The target is a phosphodiesterase from Micromonospora, possibly a single domain of it.

Target sequence: MPPAATVTDRAAVAVDRATAALTRLRRARLLHPAGRSFTGEVVVWGTPGPPTGVPLLDDPGRFPATVRLSKGVPTPGAWPDVLGLAVRLHSDAGRPFDLLVSSSGAAPLLRNLPLPRRRFAGTYSTIMPFRAGRRRLFLAALADPESPDLGRSLPEVAAAARADAPRLVLAVASAVGPWRPFGQVSLGAQLSARDDAALAFDPIGNLPPGLRAVGPIAWLREHTYRGSRRARGAVAQSGGSMGVTV

Starting minibinder sequence: MLSEKYRKSKEKKFDKKAPLGLDEKEAEKLEEEFDSIMDSSDDSEESIKKLAKFFSNLESVYYDLIFKELEEDE

Predicted structure:
Amino acid sequence: MPPAATVTDRAAVAVDRATAALTRLRRARLLHPAGRSFTGEVVVWGTPGPPTGVPLLDDPGRFPATVRLSKGVPTPGAWPDVLGLAVRLHSDAGRPFDLLVSSSGAAPLLRNLPLPRRRFAGTYSTIMPFRAGRRRLFLAALADPESPDLGRSLPEVAAAARADAPRLVLAVASAVGPWRPFGQVSLGAQLSARDDAALAFDPIGNLPPGLRAVGPIAWLREHTYRGSRRARGAVAQSGGSMGVTV
Amino acid sequence: MLSEKYRKSKEKKFDKKAPLGLDEKEAEKLEEEFDSIMDSSDDSEESIKKLAKFFSNLESVYYDLIFKELEEDE
Repeated sequence: MPPAATVTDRAAVAVDRATAALTRLRRARLLHPAGRSFTGEVVVWGTPGPPTGVPLLDDPGRFPATVRLSKGVPTPGAWPDVLGLAVRLHSDAGRPFDLLVSSSGAAPLLRNLPLPRRRFAGTYSTIMPFRAGRRRLFLAALADPESPDLGRSLPEVAAAARADAPRLVLAVASAVGPWRPFGQVSLGAQLSARDDAALAFDPIGNLPPGLRAVGPIAWLREHTYRGSRRARGAVAQSGGSMGVTV
Repeated sequence: MLSEKYRKSKEKKFDKKAPLGLDEKEAEKLEEEFDSIMDSSDDSEESIKKLAKFFSNLESVYYDLIFKELEEDE
């Protein structure tokens, strides 16, 4: 039997695929990834350890949510792709928080790296950190082994949501520190085609107090917002579903 | 609200040391280097280029971590 591809060979393929995904994200202002949207709930437990200074992350609460899971490029079923998760948290303060994350590495320094994934129950991060006071924080959704599985395709995600309210853990971290789980997001009823088509996330306007988009993430959010405005008349064509569209 | 016990259980699950095997001094040094890159640019393209260089200098460690995470996805 020939030896399996070495660790280096498989890792190089993954890096090449991640590089290609970043390139597509930079070019894909008009990319329309497949997705399914759901009602949901975010439960915030509060960030463990020292407070972040962002009340939404630090103060326990329960919030209605809208959740979208997507593939970055339409691919057959269980084929690997950079996956998207968008969560709109509907706070009592009236203005929602739109958290947009892409499938990524979980390990220190891999949080900046979009990774293709087969399974929807995996790690998603903001790819670039936000600023919270003097700190830089990545926000993420992480697989919860105690959750019902989300599957490997959008039809399987929809089936899981109908059956048993699957969930992901929400967490923050610095570039190299441990993940600090602060809450969870769960999926409920799938949105109608009409409501799904009307859904548009606002990565510029919908940030909670204390959290700021800076540097590369501010640039990406600005370009996504401008692209959405230009397509304003086509609001019903497809949603601004994925968090990063370049 | 979920119970305090449930919250503590999730905290324990994700309260792990960095998987790179770095001691605290090494981790702090990498964090400072990352922060320096993020502070040094007001241009998102420039920041991406600097990050690419930063990660290329970690190539062997990076490949091992990527392989491990791909195994977990299978």

Every structure and every effect on binding here is a model's prediction, with nothing measured in the laboratory.

## Positions 44 and 74

What happens when the binder takes Ser44Val in helix 3 and Glu74Arg at its C-terminus? The modelled interface holds level. Valine rests on the target's Pro216 and Trp219 as serine did. Residue 74 still hydrogen-bonds to the target's Arg152 through its own backbone, which needs no particular side chain. The starting design remains the baseline, the design each mutant is made from and compared with.

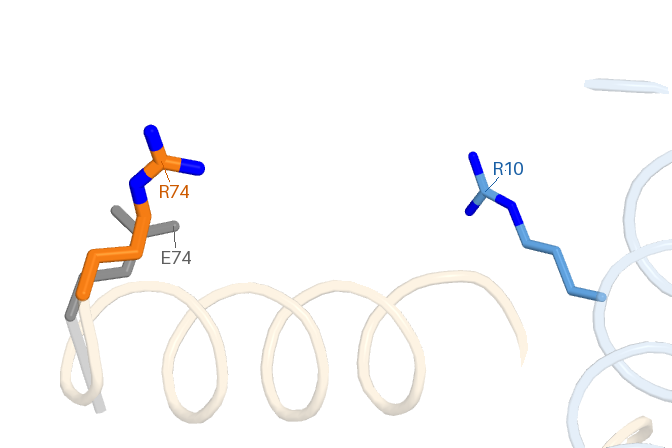
Glu74Arg near the target's Arg10, with the old side chain gray, the new one orange and target residues blue. Throughout, dashed lines are the polar contacts of just the one model drawn; the text follows the consensus of the predictions, so the two can differ.

## Position 74

Does Glu74Arg matter on its own? The modelled interface is about the same, so the baseline stays. This time the arginine loses the backbone hydrogen bond and only grazes the target's Arg119 and Arg152. Reversing a charge beside arginines might seem costly, but this end of the binder probably contributes little.

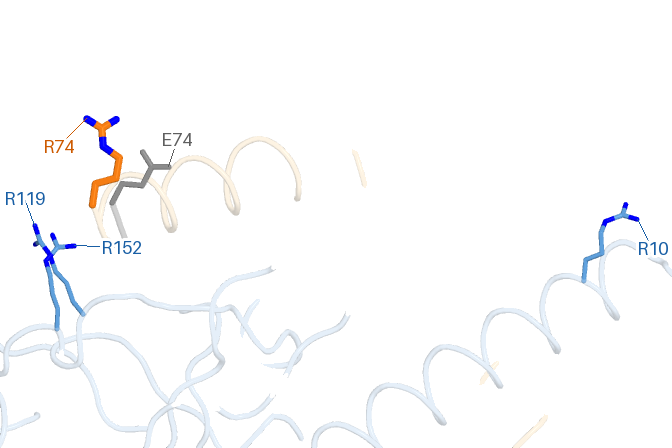
Glu74Arg with the target's Arg10, Arg119 and Arg152.

## Positions 2 and 7

What about Leu2Pro in the N-terminal loop with Arg7Leu in helix 1? They leave the modelled interface much as it was, and neither is kept. Both positions lie against the target's Trp45 before and after, suggesting that its broad ring accepts various nonpolar surfaces, including the stem of an arginine.

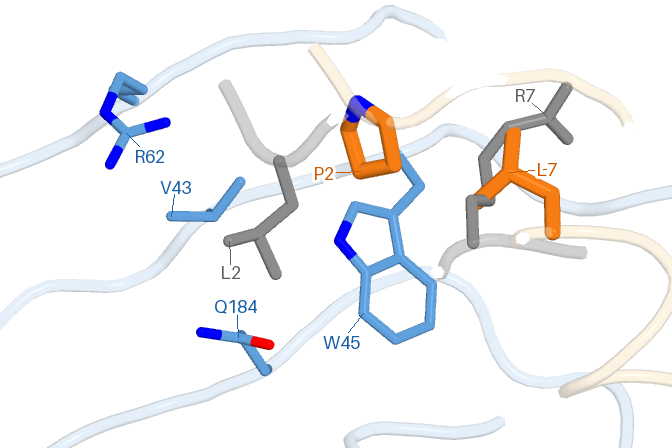
Leu2Pro and Arg7Leu with the target's Val43, Trp45, Arg62 and Gln184.

## Positions 10, 34 and 44

How do Lys10Ile in helix 1, Phe34His in helix 2 and Ser44Val fare together? The modelled interface improves, and this mutant becomes the baseline.

Lys10 touched the target's Trp45 and formed salt bridges with its Asp144 and Glu146. Isoleucine trades these for the target's nonpolar Pro145, Val169 and Pro181. Histidine preserves phenylalanine's packing on the target's Pro129, Phe138 and Ala175, while its polar ring adds a hydrogen bond to Asn112. Val44 now meets the target's Trp219 and Leu220. Ser44Val made no apparent difference earlier, which points toward the other replacements, but none is isolated.

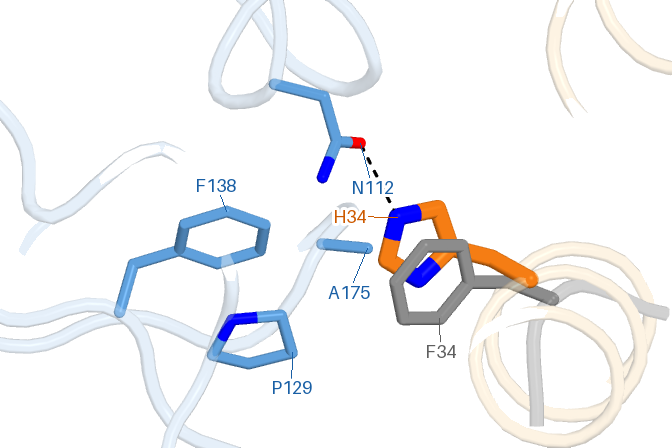
Phe34His with the target's Asn112, Pro129, Phe138 and Ala175.

## Position 58

What does Leu58Phe do in the loop between helices 3 and 4? It improves the modelled interface and joins the baseline. Leucine had little contact with the target's Leu109, whereas phenylalanine packs against it. The larger ring plausibly closes a gap over this hydrophobic side chain.

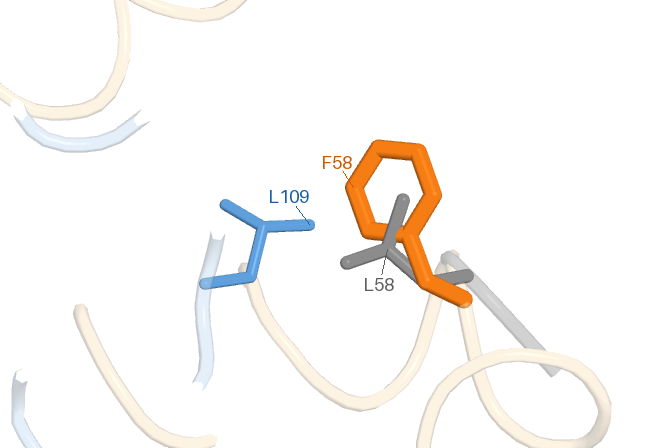
Leu58Phe with the target's Leu109.

## Position 52

And Ala52Leu, in helix 3? No real change in the modelled interface follows, and alanine stays. It only skims the target's Ala11, Ala14 and Val15, while leucine reaches far enough to pack on Val15. Added hydrophobic contact does not always help, perhaps because this spot is peripheral.

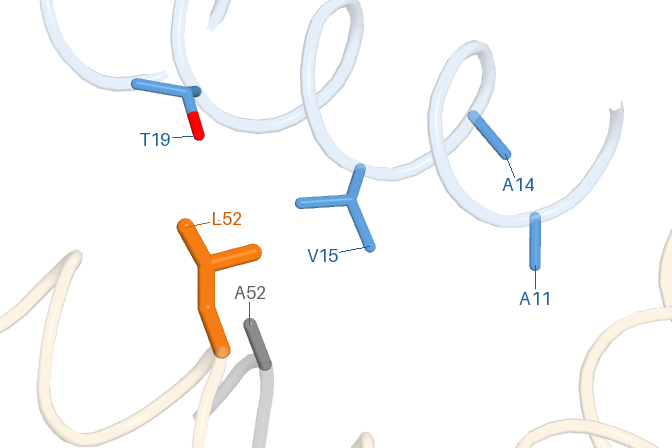
Ala52Leu with the target's Ala11, Ala14, Val15 and Thr19.

## Positions 11 and 34

What comes of Glu11Ile in helix 1 together with His34Leu? The modelled interface deteriorates sharply, and both are dropped. Isoleucine keeps glutamate's contacts with the target's Pro48 and Pro181. Leucine, however, cannot make histidine's hydrogen bond to the target's Asn112, leaves Phe138 and hardly reaches Ala175. Losing the ring at 34 is the likelier cause, though position 11 may share responsibility.

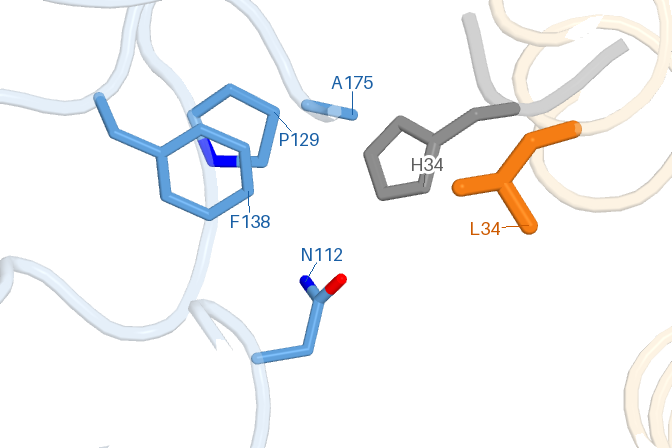
His34Leu with the target's Asn112, Pro129, Phe138 and Ala175.

## Position 62

Does Tyr62Phe, in helix 4, make a difference? The modelled interface scarcely shifts, and the baseline keeps tyrosine. Phenylalanine retains the contact with the target's Leu110 and adds Leu109. Tyrosine's hydroxyl has no hydrogen-bond partner on the target, which may be why it is dispensable.

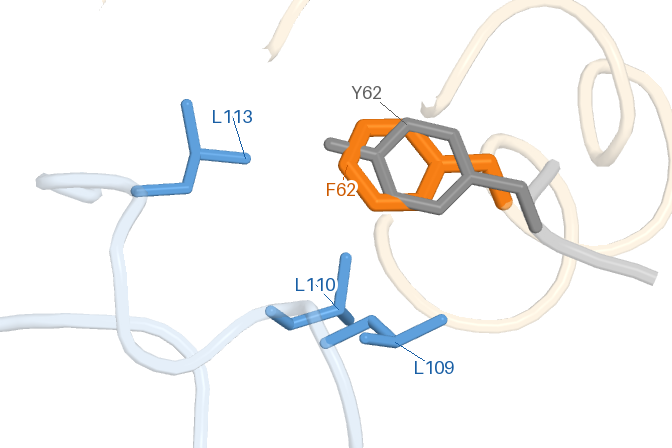
Tyr62Phe with the target's Leu109, Leu110 and Leu113.

## Positions 6, 11 and 55

Suppose helix 1 takes Tyr6Trp and Glu11Arg, and helix 3 takes Phe55Asn? The modelled interface deteriorates, so the mutant is set aside. Tryptophan adds contact with the target's Val169 but loses tyrosine's hydrogen bond to Asp144. Arginine gives up glutamate's packing on the target's Pro48 and Pro181. Asparagine, smaller and more polar than phenylalanine, still touches the target's Leu109 but no longer Asn112. Any of these losses could be responsible.

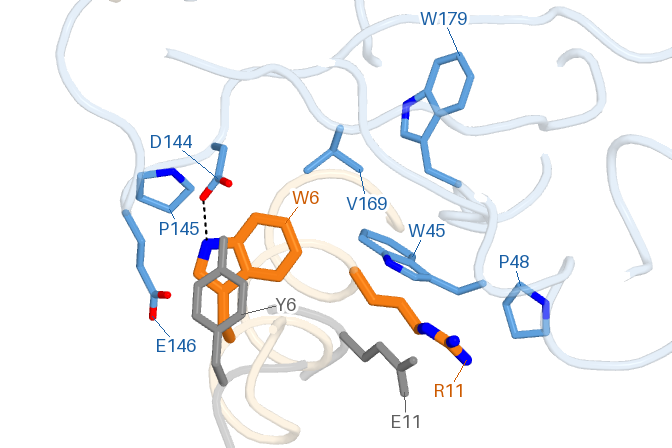
Tyr6Trp and Glu11Arg, with the old binder laid onto the new pose, near the target's Trp45, Pro48, Asp144, Val169 and Trp179.

## Positions 41, 52 and 66

What follows from Ser41Phe in the loop before helix 3, Ala52Thr, and Ile66Tyr in helix 4? The modelled interface deteriorates severely, to the point that the binder cannot be placed reliably, and nothing is kept. In the baseline, positions 41 and 52 only brush the target, while Ile66 sits against its Leu110 and Leu113. A bulky ring at 66 or 41 might not fit, but there are no trustworthy new contacts to show it.

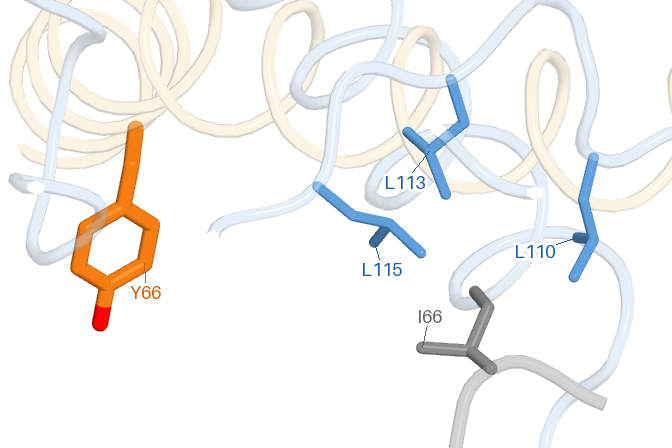
Ile66Tyr, with the mutant laid onto the earlier design's pose, beside the target's Leu110, Leu113 and Leu115.

## Position 62 again

Where does Tyr62Val lead? To an essentially unchanged modelled interface, so tyrosine stays. The short valine makes only glancing contact with the target's Leu110, where tyrosine packed. Together with the phenylalanine result, this suggests that position 62 needs neither a hydroxyl nor a ring.

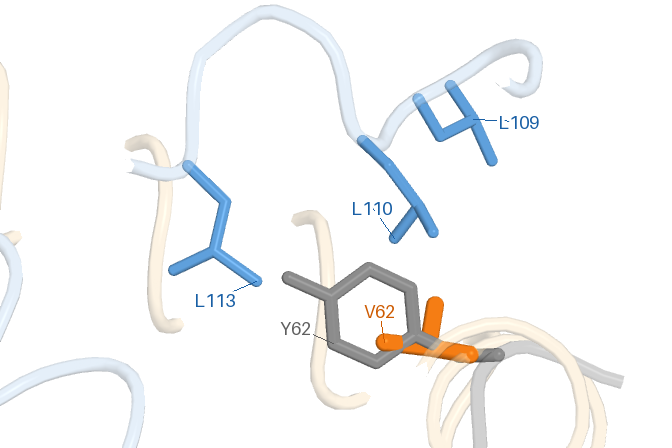
Tyr62Val with the target's Leu109, Leu110 and Leu113.

## Position 47

What is the effect of Ser47Ala in helix 3? With alanine the modelled interface improves, giving a new baseline. Serine touched the target's Pro216, and alanine touches both Pro216 and Met128. A methyl group probably suits these nonpolar neighbours better than a hydroxyl, and alanine also favors helix formation. Nearby, the binder's Asp43 comes to rest on the target's Trp219.

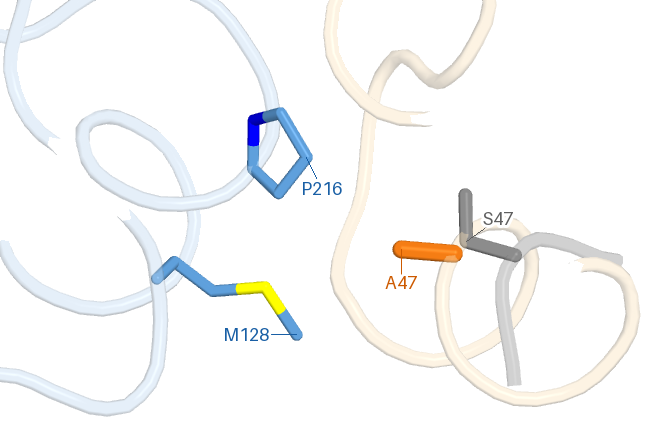
Ser47Ala with the target's Met128 and Pro216.

## Positions 14 and 73

How does the design respond to Phe14Met in helix 1 and Asp73Glu in helix 4? Its modelled interface deteriorates, and neither is carried forward. Methionine keeps phenylalanine's contact with the target's Leu142 but exchanges Trp179 for Val169 and Pro181. Glutamate, like aspartate, hydrogen-bonds to the backbone of the target's Arg118 and Arg119, though the bond from its own backbone to Arg119 disappears. Either the missing aromatic ring or the longer acid could explain the result.

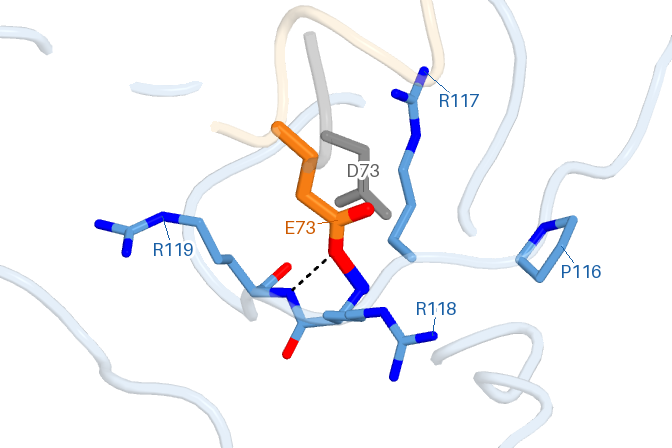
Asp73Glu with the target's Pro116, Arg117, Arg118 and Arg119.

## Position 35

What does Asp35Glu bring to helix 2? The modelled interface neither improves nor deteriorates appreciably, and aspartate is retained. Its salt bridge with the target's Arg136 gives way to a hydrogen bond from glutamate to that residue's backbone, with packing preserved. One polar contact seems to substitute for the other.

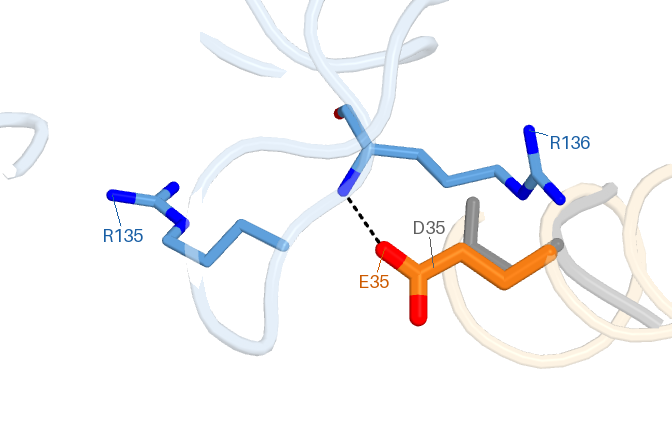
Asp35Glu with the target's Arg135 and Arg136.

## Positions 14, 47 and 69

What if Phe14Val and Ala47Leu are combined with Glu69His in helix 4? A large deterioration of the modelled interface results, and the baseline stands.

Glu69 hydrogen-bonded to the backbone of the target's Ala106 and Ala107 and formed a salt bridge with Arg117. Histidine, lacking the carboxylate, loses all of this and turns to the target's Leu115 and the backbone of Pro116. Meanwhile, Val14 loses the target's Trp179 and Leu47 loses its Met128. The dismantled glutamate network is the leading suspect, but is not tested alone.

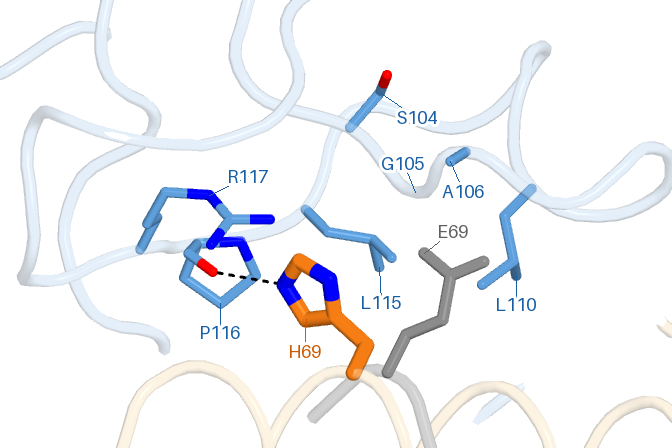
Glu69His with the target's Gly105, Ala106, Leu110, Leu115, Pro116 and Arg117.

## Position 44

How does Val44Tyr turn out? The modelled interface comes out about even, and valine stays. Both residues touch the target's Leu22 and Trp219. Tyrosine exchanges the target's Pro216 and Leu220 for Ile127 and Met128, and hydrogen-bonds to the backbone of Asn112. The site appears to accommodate different sizes, with gains offsetting losses.

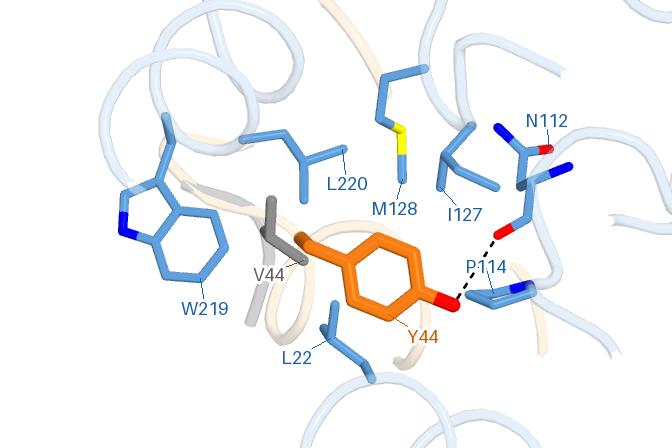
Val44Tyr with the target's Leu22, Asn112, Ile127, Met128, Trp219 and Leu220.

## Positions 2 and 62

What happens when Leu2Pro is paired with Tyr62Ile? The modelled interface improves, and both enter the baseline. Proline stays on the target's Trp45 but yields Val43 to the binder's Met1, while isoleucine packs on the target's Leu110 as tyrosine did. Farther away, the binder's Glu31 gains a salt bridge with the target's Arg135. The local contacts do not explain the improvement, and neither replacement can be credited alone.

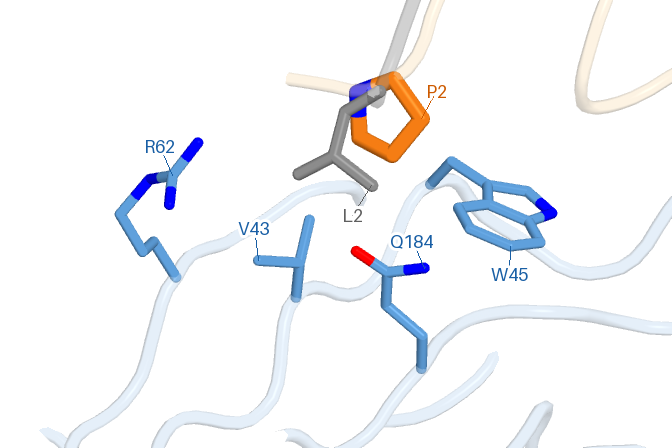
Leu2Pro with the target's Val43, Trp45, Arg62 and Gln184.

## The resulting design

The best design overall carries Leu2Pro, Lys10Ile, Phe34His, Ser44Val, Ser47Ala, Leu58Phe and Tyr62Ile. Its modelled interface is confidently predicted and greatly improved over the start.

Final sequence: MPSEKYRKSIEKKFDKKAPLGLDEKEAEKLEEEHDSIMDSSDDVEEAIKKLAKFFSNFESVIYDLIFKELEEDE

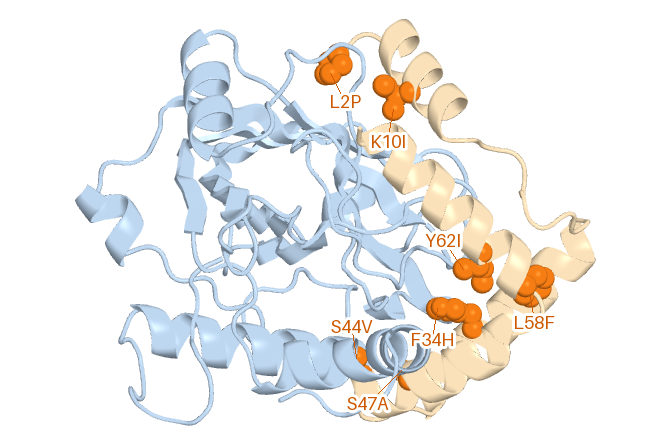
The whole final complex, with the target pale blue, the binder pale orange and side chains that differ from the start as orange spheres.

## What this target wants

The predictions favor nonpolar side chains fitted to the target's hydrophobic patches. The clearest cases, each tested alone, are the binder's Phe58 against the target's Leu109 and its small Ala47 against the target's Met128 and Pro216. Evidence from combined replacements also supports Ile10 by the target's Val169 and Pro181, an aromatic Phe14 by its Leu142 and Trp179, and Ile66 on its Leu110 and Leu113.

Among polar contacts, the predictions favor rings that can hydrogen-bond: the binder's His34 to the target's Asn112, and its Tyr6 to the target's Asp144. They also favor keeping the binder's Glu69 and Asp73, acids that engage the target's backbone around Ala106 and Arg118. The binder's Glu31, Asp35 and Asp39 complement the target's Arg131, Arg135 and Arg136, though only position 35 is probed.

Binder positions 35, 44, 62 and 74 tolerate the alternatives tried, and leucine at 52 adds little. The predictions argue against removing the rings at 14, 34 or 55, replacing Tyr6, Glu11, Glu69 or Asp73, and adding bulk at 41, 47 or 66. Each of these cautions comes from a mutant with several replacements, so the individual culprits remain uncertain.